# Substitutions in a nanobody against a TfoX C-terminal domain

A lone arginine stood among the glutamates, aspartates and hydrophobic side chains of the binding site on the target, a bacterial TfoX C-terminal domain-containing protein. All structures and binding effects described here were computed, not measured.

Target sequence: MKISDMRGLGPKSSERLSAVGIDTAEKLEEIGAVAAYRLLSDAFPDWVSPNALWGMQAALMEIDWRQLPRELKDQLLDELES

Starting nanobody: EVQLVESGGGLVKPGGSLRLSCAASGFIFSGFPMAWFRQAPGKEREFVSKIYPGGRTDYADSVKGRFTISRDNAKNSLYLQMNSLRAEDTAVYYCARIAFRGRRPTLIWGQGTLVTVSS

In silico complex, binder last:
């Protein structure tokens, strides 16, 4: 399944994730949103924002990013710092 | 603190069934993939099954068709339905939360529940 077929992710998300080796939905599922965000931040330090993290996490959960609980967002940020 | 508590293990005859449960706390359960692993005496811990936040599942070849992983996000619970049990399924079964640092898996384990399949 292509990244761009995932809910809330499009061609630009697919392009950037492919550049770091994450070119399928299955690979994004395996690595998770936090690890993917770290790879994107390392490769594109001037372009990546927390919105990318929210978008990938929501896509993995098959929900709209506006449905992400605030507590989950906080936990994802905590995991980035560890 | 992340805590994972397994239950449902016991003694069962070959061909029988058991249902394992894992109660999770200390994290937002619905956001993360969850897995079952097992470790037989004298062997390395091995992958059994995993379930992703979107509901997709994956199974080790040795358990496909016999085991079913499921999750209930409202109850913060992970399950493993084990059917057609064999002596080779005897092991301590562990609930795990899967996370990655880069491309390395990082696992948080429960204490395990013993399943013994014996005549």

Residues are numbered sequentially along each chain, not by an antibody scheme. Every substitution was in the nanobody, and each step was compared with the reference, the best design up to that point.

## Step 1: Gly54 to Phe

The bottom line on Gly54 to Phe was far poorer predicted binding. In CDR2, the glycine had formed a main-chain hydrogen bond with the backbone of target Leu60. The variant could not be placed reliably, perhaps because so close an approach left no room for a ring. The starting design remained the reference.

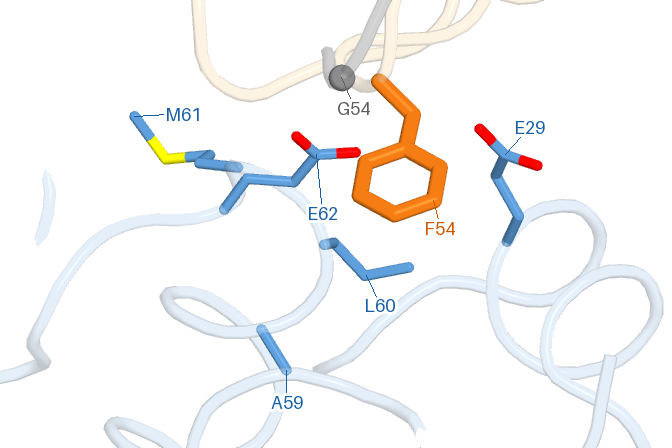
Gly54 to Phe near target Leu60, Met61 and Glu62, with the old residue in gray, the new in orange and the target in blue. Only one of the repeated predictions is pictured each time, with dashes for its possible hydrogen bonds; only those that persist from model to model count as bonds in the text.

## Step 2: Phe100 to Tyr

Phe100 to Tyr was expected to improve binding. The CDR3 phenylalanine had rested against target Glu30 and Ile31. Tyrosine kept both contacts, reached target Gly32 and hydrogen-bonded to the backbone of Glu30. Its hydroxyl probably added a polar anchor without sacrificing ring packing. Tyr100 was carried forward.

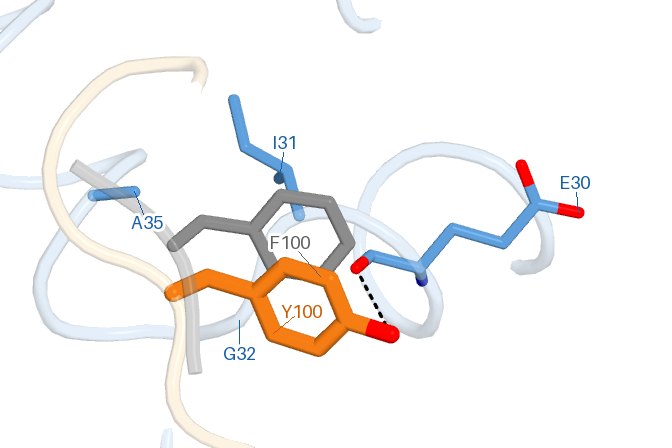
Phe100 to Tyr beside target Glu30, Ile31, Gly32 and Ala35.

## Step 3: Phe32 to Asn

Modelled binding after Phe32 to Asn was much weaker. This CDR1 ring had lain against Leu72, Gln75 and Glu79 on a target helix, and without it no dependable binding arrangement emerged. A small polar amide presumably could not replace that broad nonpolar surface. Phe32 stayed.

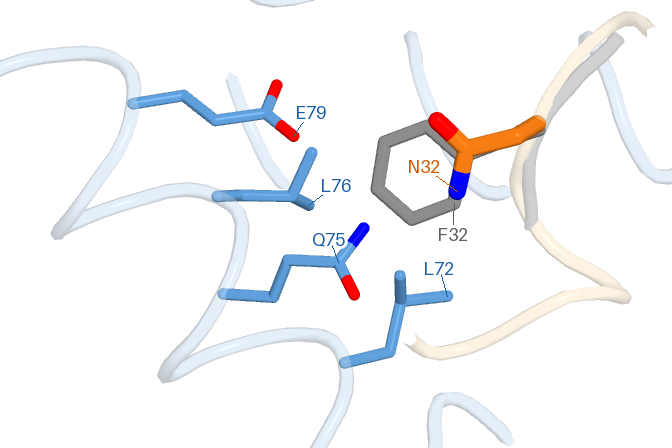
Phe32 to Asn beside target Leu72, Gln75, Leu76 and Glu79.

## Step 4: Ala99 to Ser

There was reason to expect that Ala99 to Ser made binding much stronger. Either residue only grazed target Glu79, but the CDR3 neighbours gained contacts: binder Arg101 settled against Glu79, and binder Gly102 formed a backbone-to-backbone hydrogen bond with target Ser82.

Serine may therefore have favored a different loop shape. There were apparent costs, since binder Arg103 approached the target's like-charged Arg38, and binder Phe32, Arg56 and Tyr100 lost their packing against target Glu79, Glu29 and Ile31, respectively. The Ser99 design became the reference.

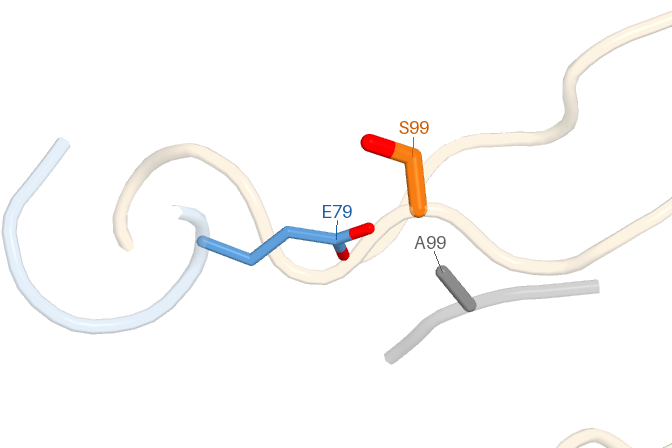
Ala99 to Ser beside target Glu79.

## Step 5: Gly54 to Ala and Ile98 to Arg

The net result of Gly54 to Ala with Ile98 to Arg was improved predicted binding. Position 54 traded its backbone hydrogen bond with target Leu60 for packing against target Glu62. In CDR3, Ile98 had made no lasting contact, whereas arginine brushed target Glu30 and Ile31. A methyl group may have fitted where a ring had not, and positive charge plausibly suited the acidic surface, but their contributions could not be separated. Both were kept.

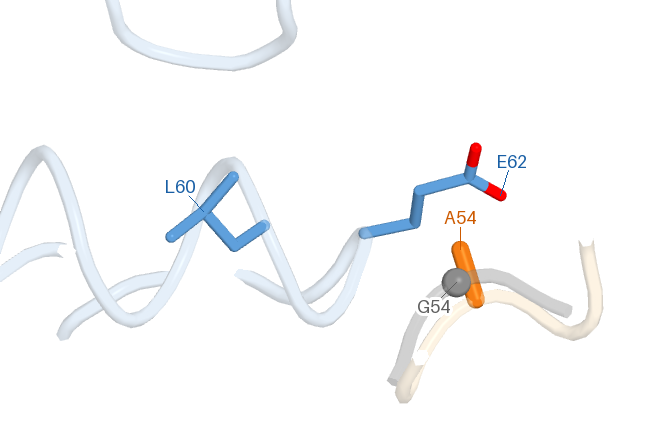
Gly54 to Ala beside target Leu60 and Glu62.

## Step 6: Arg56 to Tyr

Arg56 to Tyr was expected to weaken binding greatly. The CDR2 arginine had formed a salt bridge with target Glu29, which tyrosine hardly reached. Binder Arg103 also lost its packing against target Arg38. A like-charge encounter between binder Asp58 and target Glu30 disappeared, but apparently did not make up for these losses. Arg56 was retained.

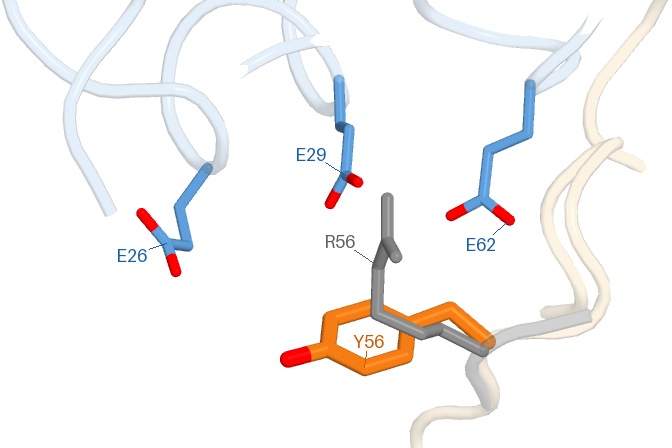
Arg56 to Tyr near target Glu26, Glu29 and Glu62.

## Step 7: Ser99 to Tyr

Computed binding after Ser99 to Tyr was far weaker. Tyrosine pressed against target Glu79, which serine had only skimmed, and binder Arg98 gained a salt bridge with target Glu30. However, binder Tyr100 lost its packing against target Val34 and its backbone hydrogen bonds to target Arg38 and Glu79. The bulky residue seemed to gain contact at the expense of a more valuable neighbour. Ser99 stayed.

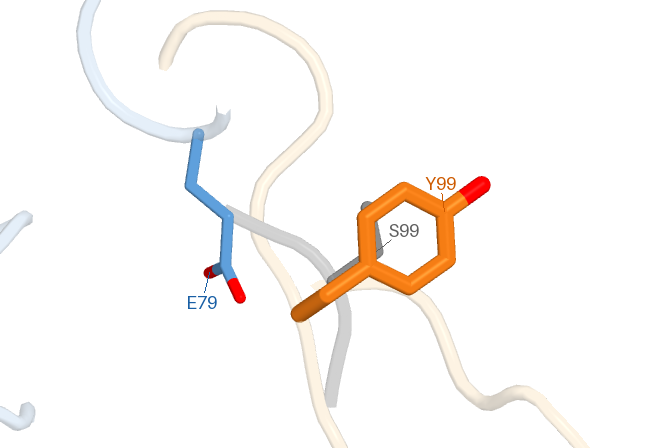
Ser99 to Tyr beside target Glu79.

## Step 8: Ala54 to Gly, Tyr100 to Phe and Gly102 to Glu

There was reason to expect that Ala54 to Gly, Tyr100 to Phe and Gly102 to Glu together made binding weaker. Gly54 regained the hydrogen bond with target Leu60 in place of contact with Glu62. Phe100 preserved the tyrosine's packing against target Gly32, Val34 and Ala35, and its backbone bonds to Arg38 and Glu79.

Glu102 gave up the glycine's backbone bonds to target Arg38 and Ser82, and binder Arg101 no longer rested on Ser82. No single substitution could be blamed, and none was adopted at this step.

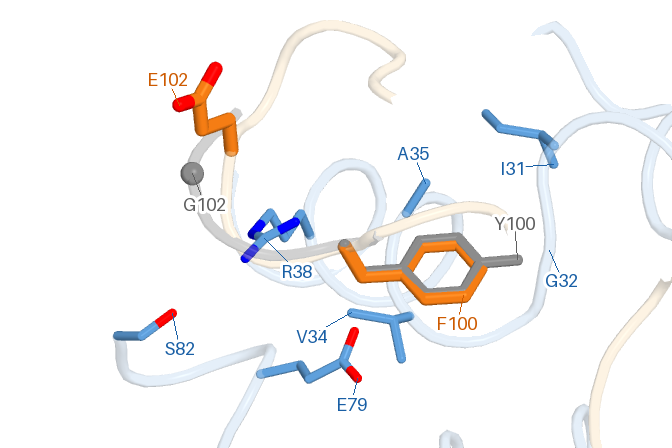
Tyr100 to Phe and Gly102 to Glu near target Gly32, Val34, Ala35, Arg38, Glu79 and Ser82.

## Step 9: Tyr52 to Asp

The bottom line on Tyr52 to Asp was far poorer modelled binding. The CDR2 tyrosine had covered target Glu29 and Glu30 and hydrogen-bonded to the latter. The variant had no trustworthy placement, probably because it removed the ring and brought a negative charge toward both glutamates. The reference was unchanged.

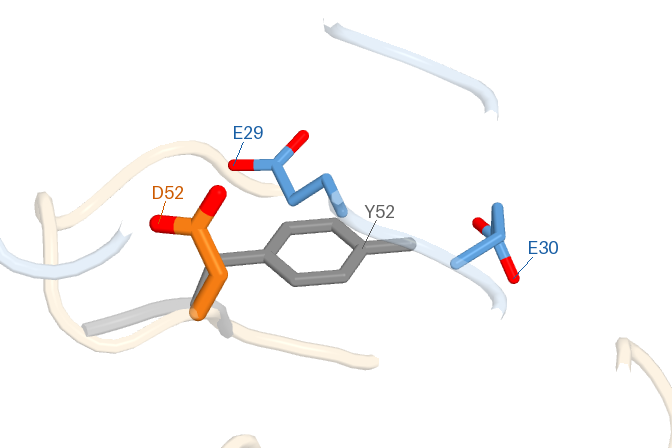
Tyr52 to Asp, laid onto the earlier design's pose, beside target Glu29 and Glu30.

## Step 10: Ile28 to Tyr, Phe32 to Tyr and Tyr100 to Phe

The combination of Ile28 to Tyr, Phe32 to Tyr and Tyr100 to Phe was expected to weaken binding. In CDR1, Tyr28 kept the isoleucine's contacts with target Glu71, Leu72 and Gln75 and added Pro69. Tyr32 stayed on target Leu72 but exchanged packing against Leu76 for a hydrogen bond to Glu79. Phe100 lay against target Glu79 instead of Ala35.

Step 2 made the missing hydroxyl at position 100 a plausible cause, although it was not isolated here. All three were discarded.

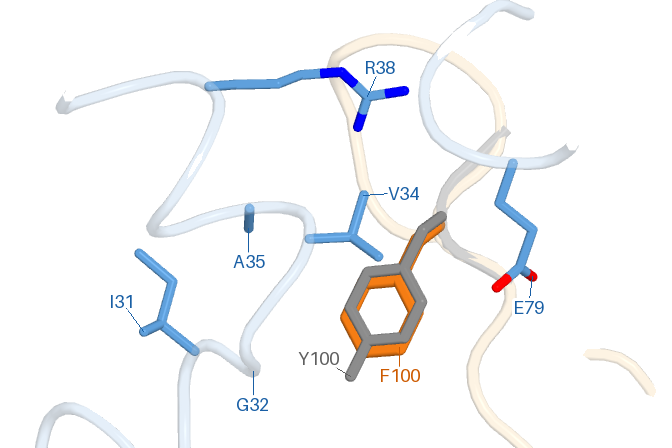
Tyr100 to Phe near target Gly32, Val34, Ala35, Arg38 and Glu79.

## Step 11: Gly26 to Asp, Gly31 to Glu and Gly102 to His

Predicted binding after Gly26 to Asp, Gly31 to Glu and Gly102 to His was much weaker. In CDR1, Gly26 had lightly touched target Gln75, and the Gly31 backbone had hydrogen-bonded to target Gln57. Gly102 had bonded to target Arg38 and Ser82. No convincing complex emerged, so crowding and repulsion from the acidic target remained only possible explanations. The reference kept its glycines.

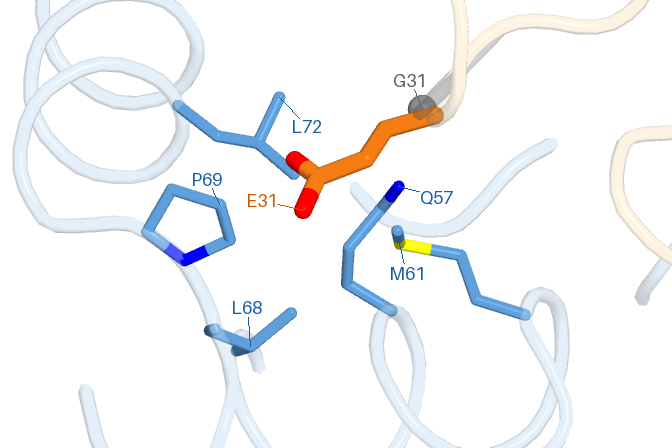
Gly31 to Glu, laid onto the earlier design's pose, near target Gln57, Met61, Leu68, Pro69 and Leu72.

## Step 12: Tyr52 to Phe, Gly102 to Glu and Pro105 to Tyr

There was reason to expect that Tyr52 to Phe, Gly102 to Glu and Pro105 to Tyr together made binding stronger. Phe52 still covered target Glu29 and Glu30, without the hydrogen bond. Glu102 again lost the glycine's backbone bonds and only grazed target Arg38. Position 105, in CDR3, had no persistent target contact before or after. These contacts did not explain the gain. All three substitutions entered the reference.

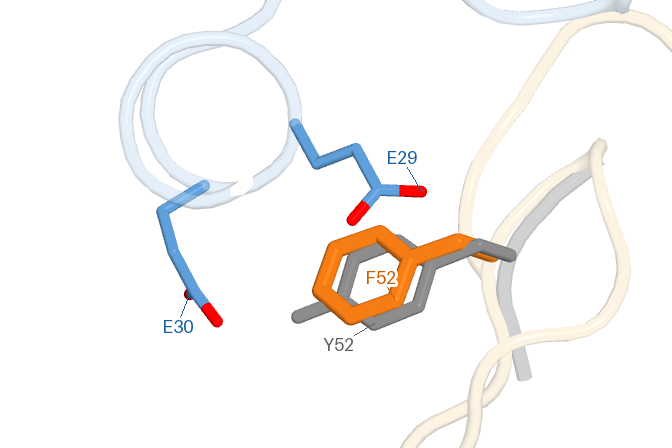
Tyr52 to Phe beside target Glu29 and Glu30.

## Step 13: Gly31 to Leu

The upshot of Gly31 to Leu was far poorer computed binding. The backbone hydrogen bond to target Gln57 vanished, and the nanobody sat differently, with leucine against target Ile63, Gln67 and Pro69. The original arrangement probably had no space for a large side chain here. Gly31 stayed.

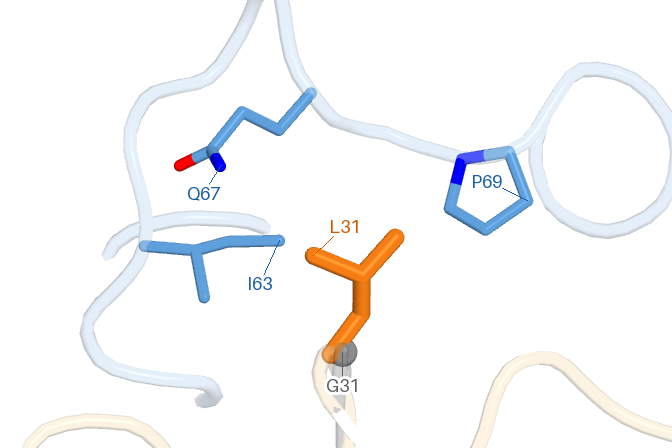
Gly31 to Leu near target Ile63, Gln67 and Pro69, with the old binder laid onto the new pose.

## Step 14: Arg56 to Asp

Arg56 to Asp was expected to weaken binding sharply. By now the arginine formed salt bridges with both Glu29 and Glu30 of the target. Reversing its charge presumably turned attraction into repulsion, and the variant could not be positioned with confidence. It was set aside.

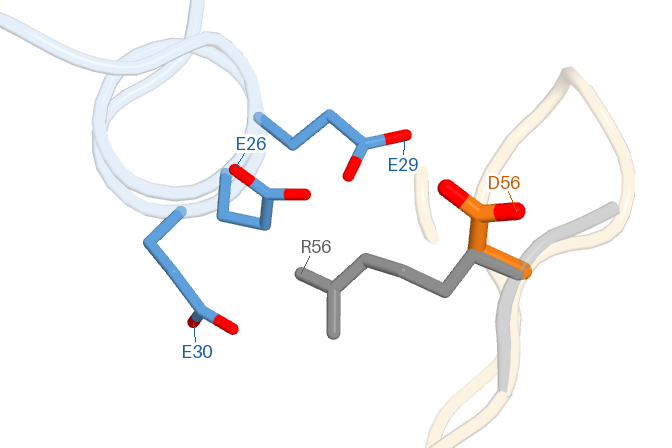
Arg56 to Asp, laid onto the earlier design's pose, near target Glu26, Glu29 and Glu30.

## Step 15: Arg56 to Leu

Modelled binding after Arg56 to Leu was weaker. Leucine lost both salt bridges and made only glancing contact with target Glu29. With aromatic, acidic and aliphatic replacements all faring worse, the position appeared to need arginine's positive charge and perhaps its reach. Arg56 remained.

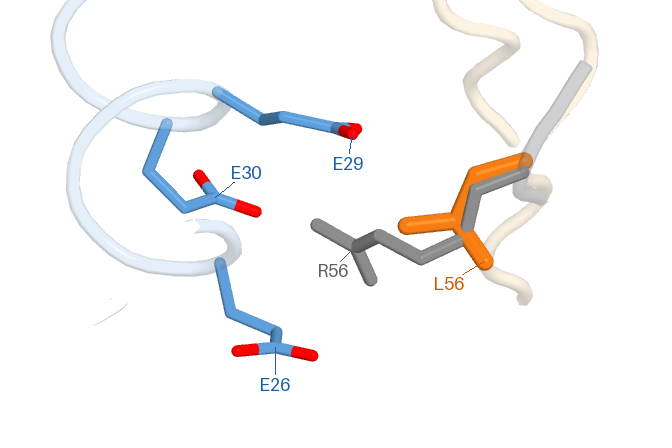
Arg56 to Leu near target Glu26, Glu29 and Glu30.

## Step 16: Tyr100 to Arg

There was reason to expect that Tyr100 to Arg made binding much weaker. Arginine kept contact with target Ala35 but lost Gly32, Val34 and the backbone bonds to Arg38 and Glu79. Binder Phe32 and Arg101 also lost their packing against target Leu76 and Glu79, respectively, while binder Arg98 moved its hydrogen bond from the backbone of target Ile31 to that of Glu30. Even on an acidic target, this patch seemed to prefer a ring to a positive charge. Tyr100 was retained.

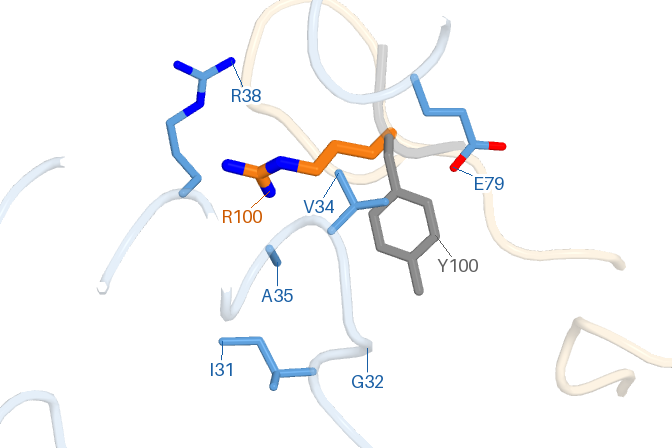
Tyr100 to Arg near target Gly32, Val34, Ala35, Arg38 and Glu79.

## Step 17: Gly31 to Met and Arg97 to His

The bottom line on Gly31 to Met with Arg97 to His was far poorer predicted binding. The nanobody adopted a different placement, in which Met31 met target Ile63, Gln67 and Pro69 and the bond to Gln57 was gone. In CDR3, Arg97 had formed a salt bridge with target Glu79, whereas histidine found no stable partner. The resemblance to step 13 suggested crowding at position 31, but either substitution could have contributed. Neither was kept.

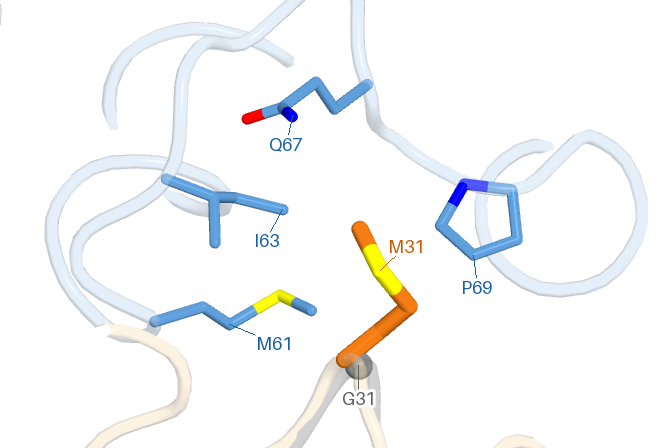
Gly31 to Met near target Met61, Ile63, Gln67 and Pro69, with the old binder laid onto the new pose.

## The resulting design

The best design was the reference from step 12, carrying Phe52, Ala54, Arg98, Ser99, Tyr100, Glu102 and Tyr105. Its predicted binding was far stronger than that of the starting nanobody, and its interface was modelled with confidence.

Final sequence: EVQLVESGGGLVKPGGSLRLSCAASGFIFSGFPMAWFRQAPGKEREFVSKIFPAGRTDYADSVKGRFTISRDNAKNSLYLQMNSLRAEDTAVYYCARRSYRERRYTLIWGQGTLVTVSS

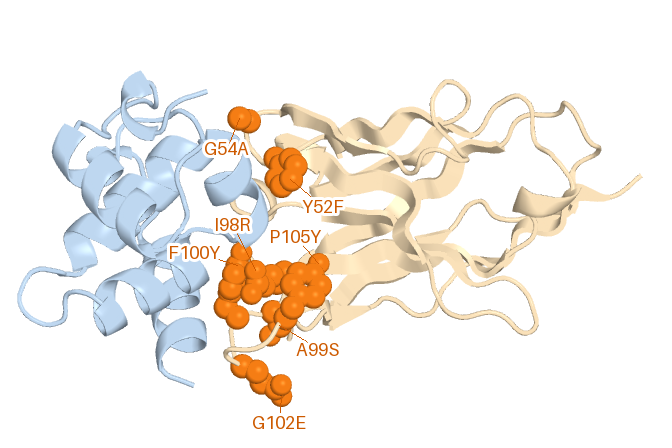
The whole final complex, with the target in pale blue, the binder in pale orange and side chains that differ from the start as orange spheres.

## What this target wanted from a binder

The predictions favored positive side chains facing the target's carboxylates. The clearest case was binder Arg56, paired with target Glu29 and Glu30. Binder Lys50, Arg97, Arg101 and Arg103 formed further salt bridges with target Glu30, Glu79, Asp78 and Asp42, respectively, although none was tested alone.

They also favored aromatic rings at three binder positions: phenylalanine at 32 against target Leu72 and Leu76, phenylalanine or tyrosine at 52 across target Glu29 and Glu30, and tyrosine at 100 against target Gly32, Val34 and Ala35, with its backbone bonded to Arg38 and Glu79. Small residues were preferred at 31 (glycine), 54 (glycine or alanine) and 99 (serine).

The changes to avoid, by these predictions, were bulk at those small positions, an acid at 52 or 56, loss of the charge at 56, and replacement of any of the three rings by a nonaromatic polar or charged side chain.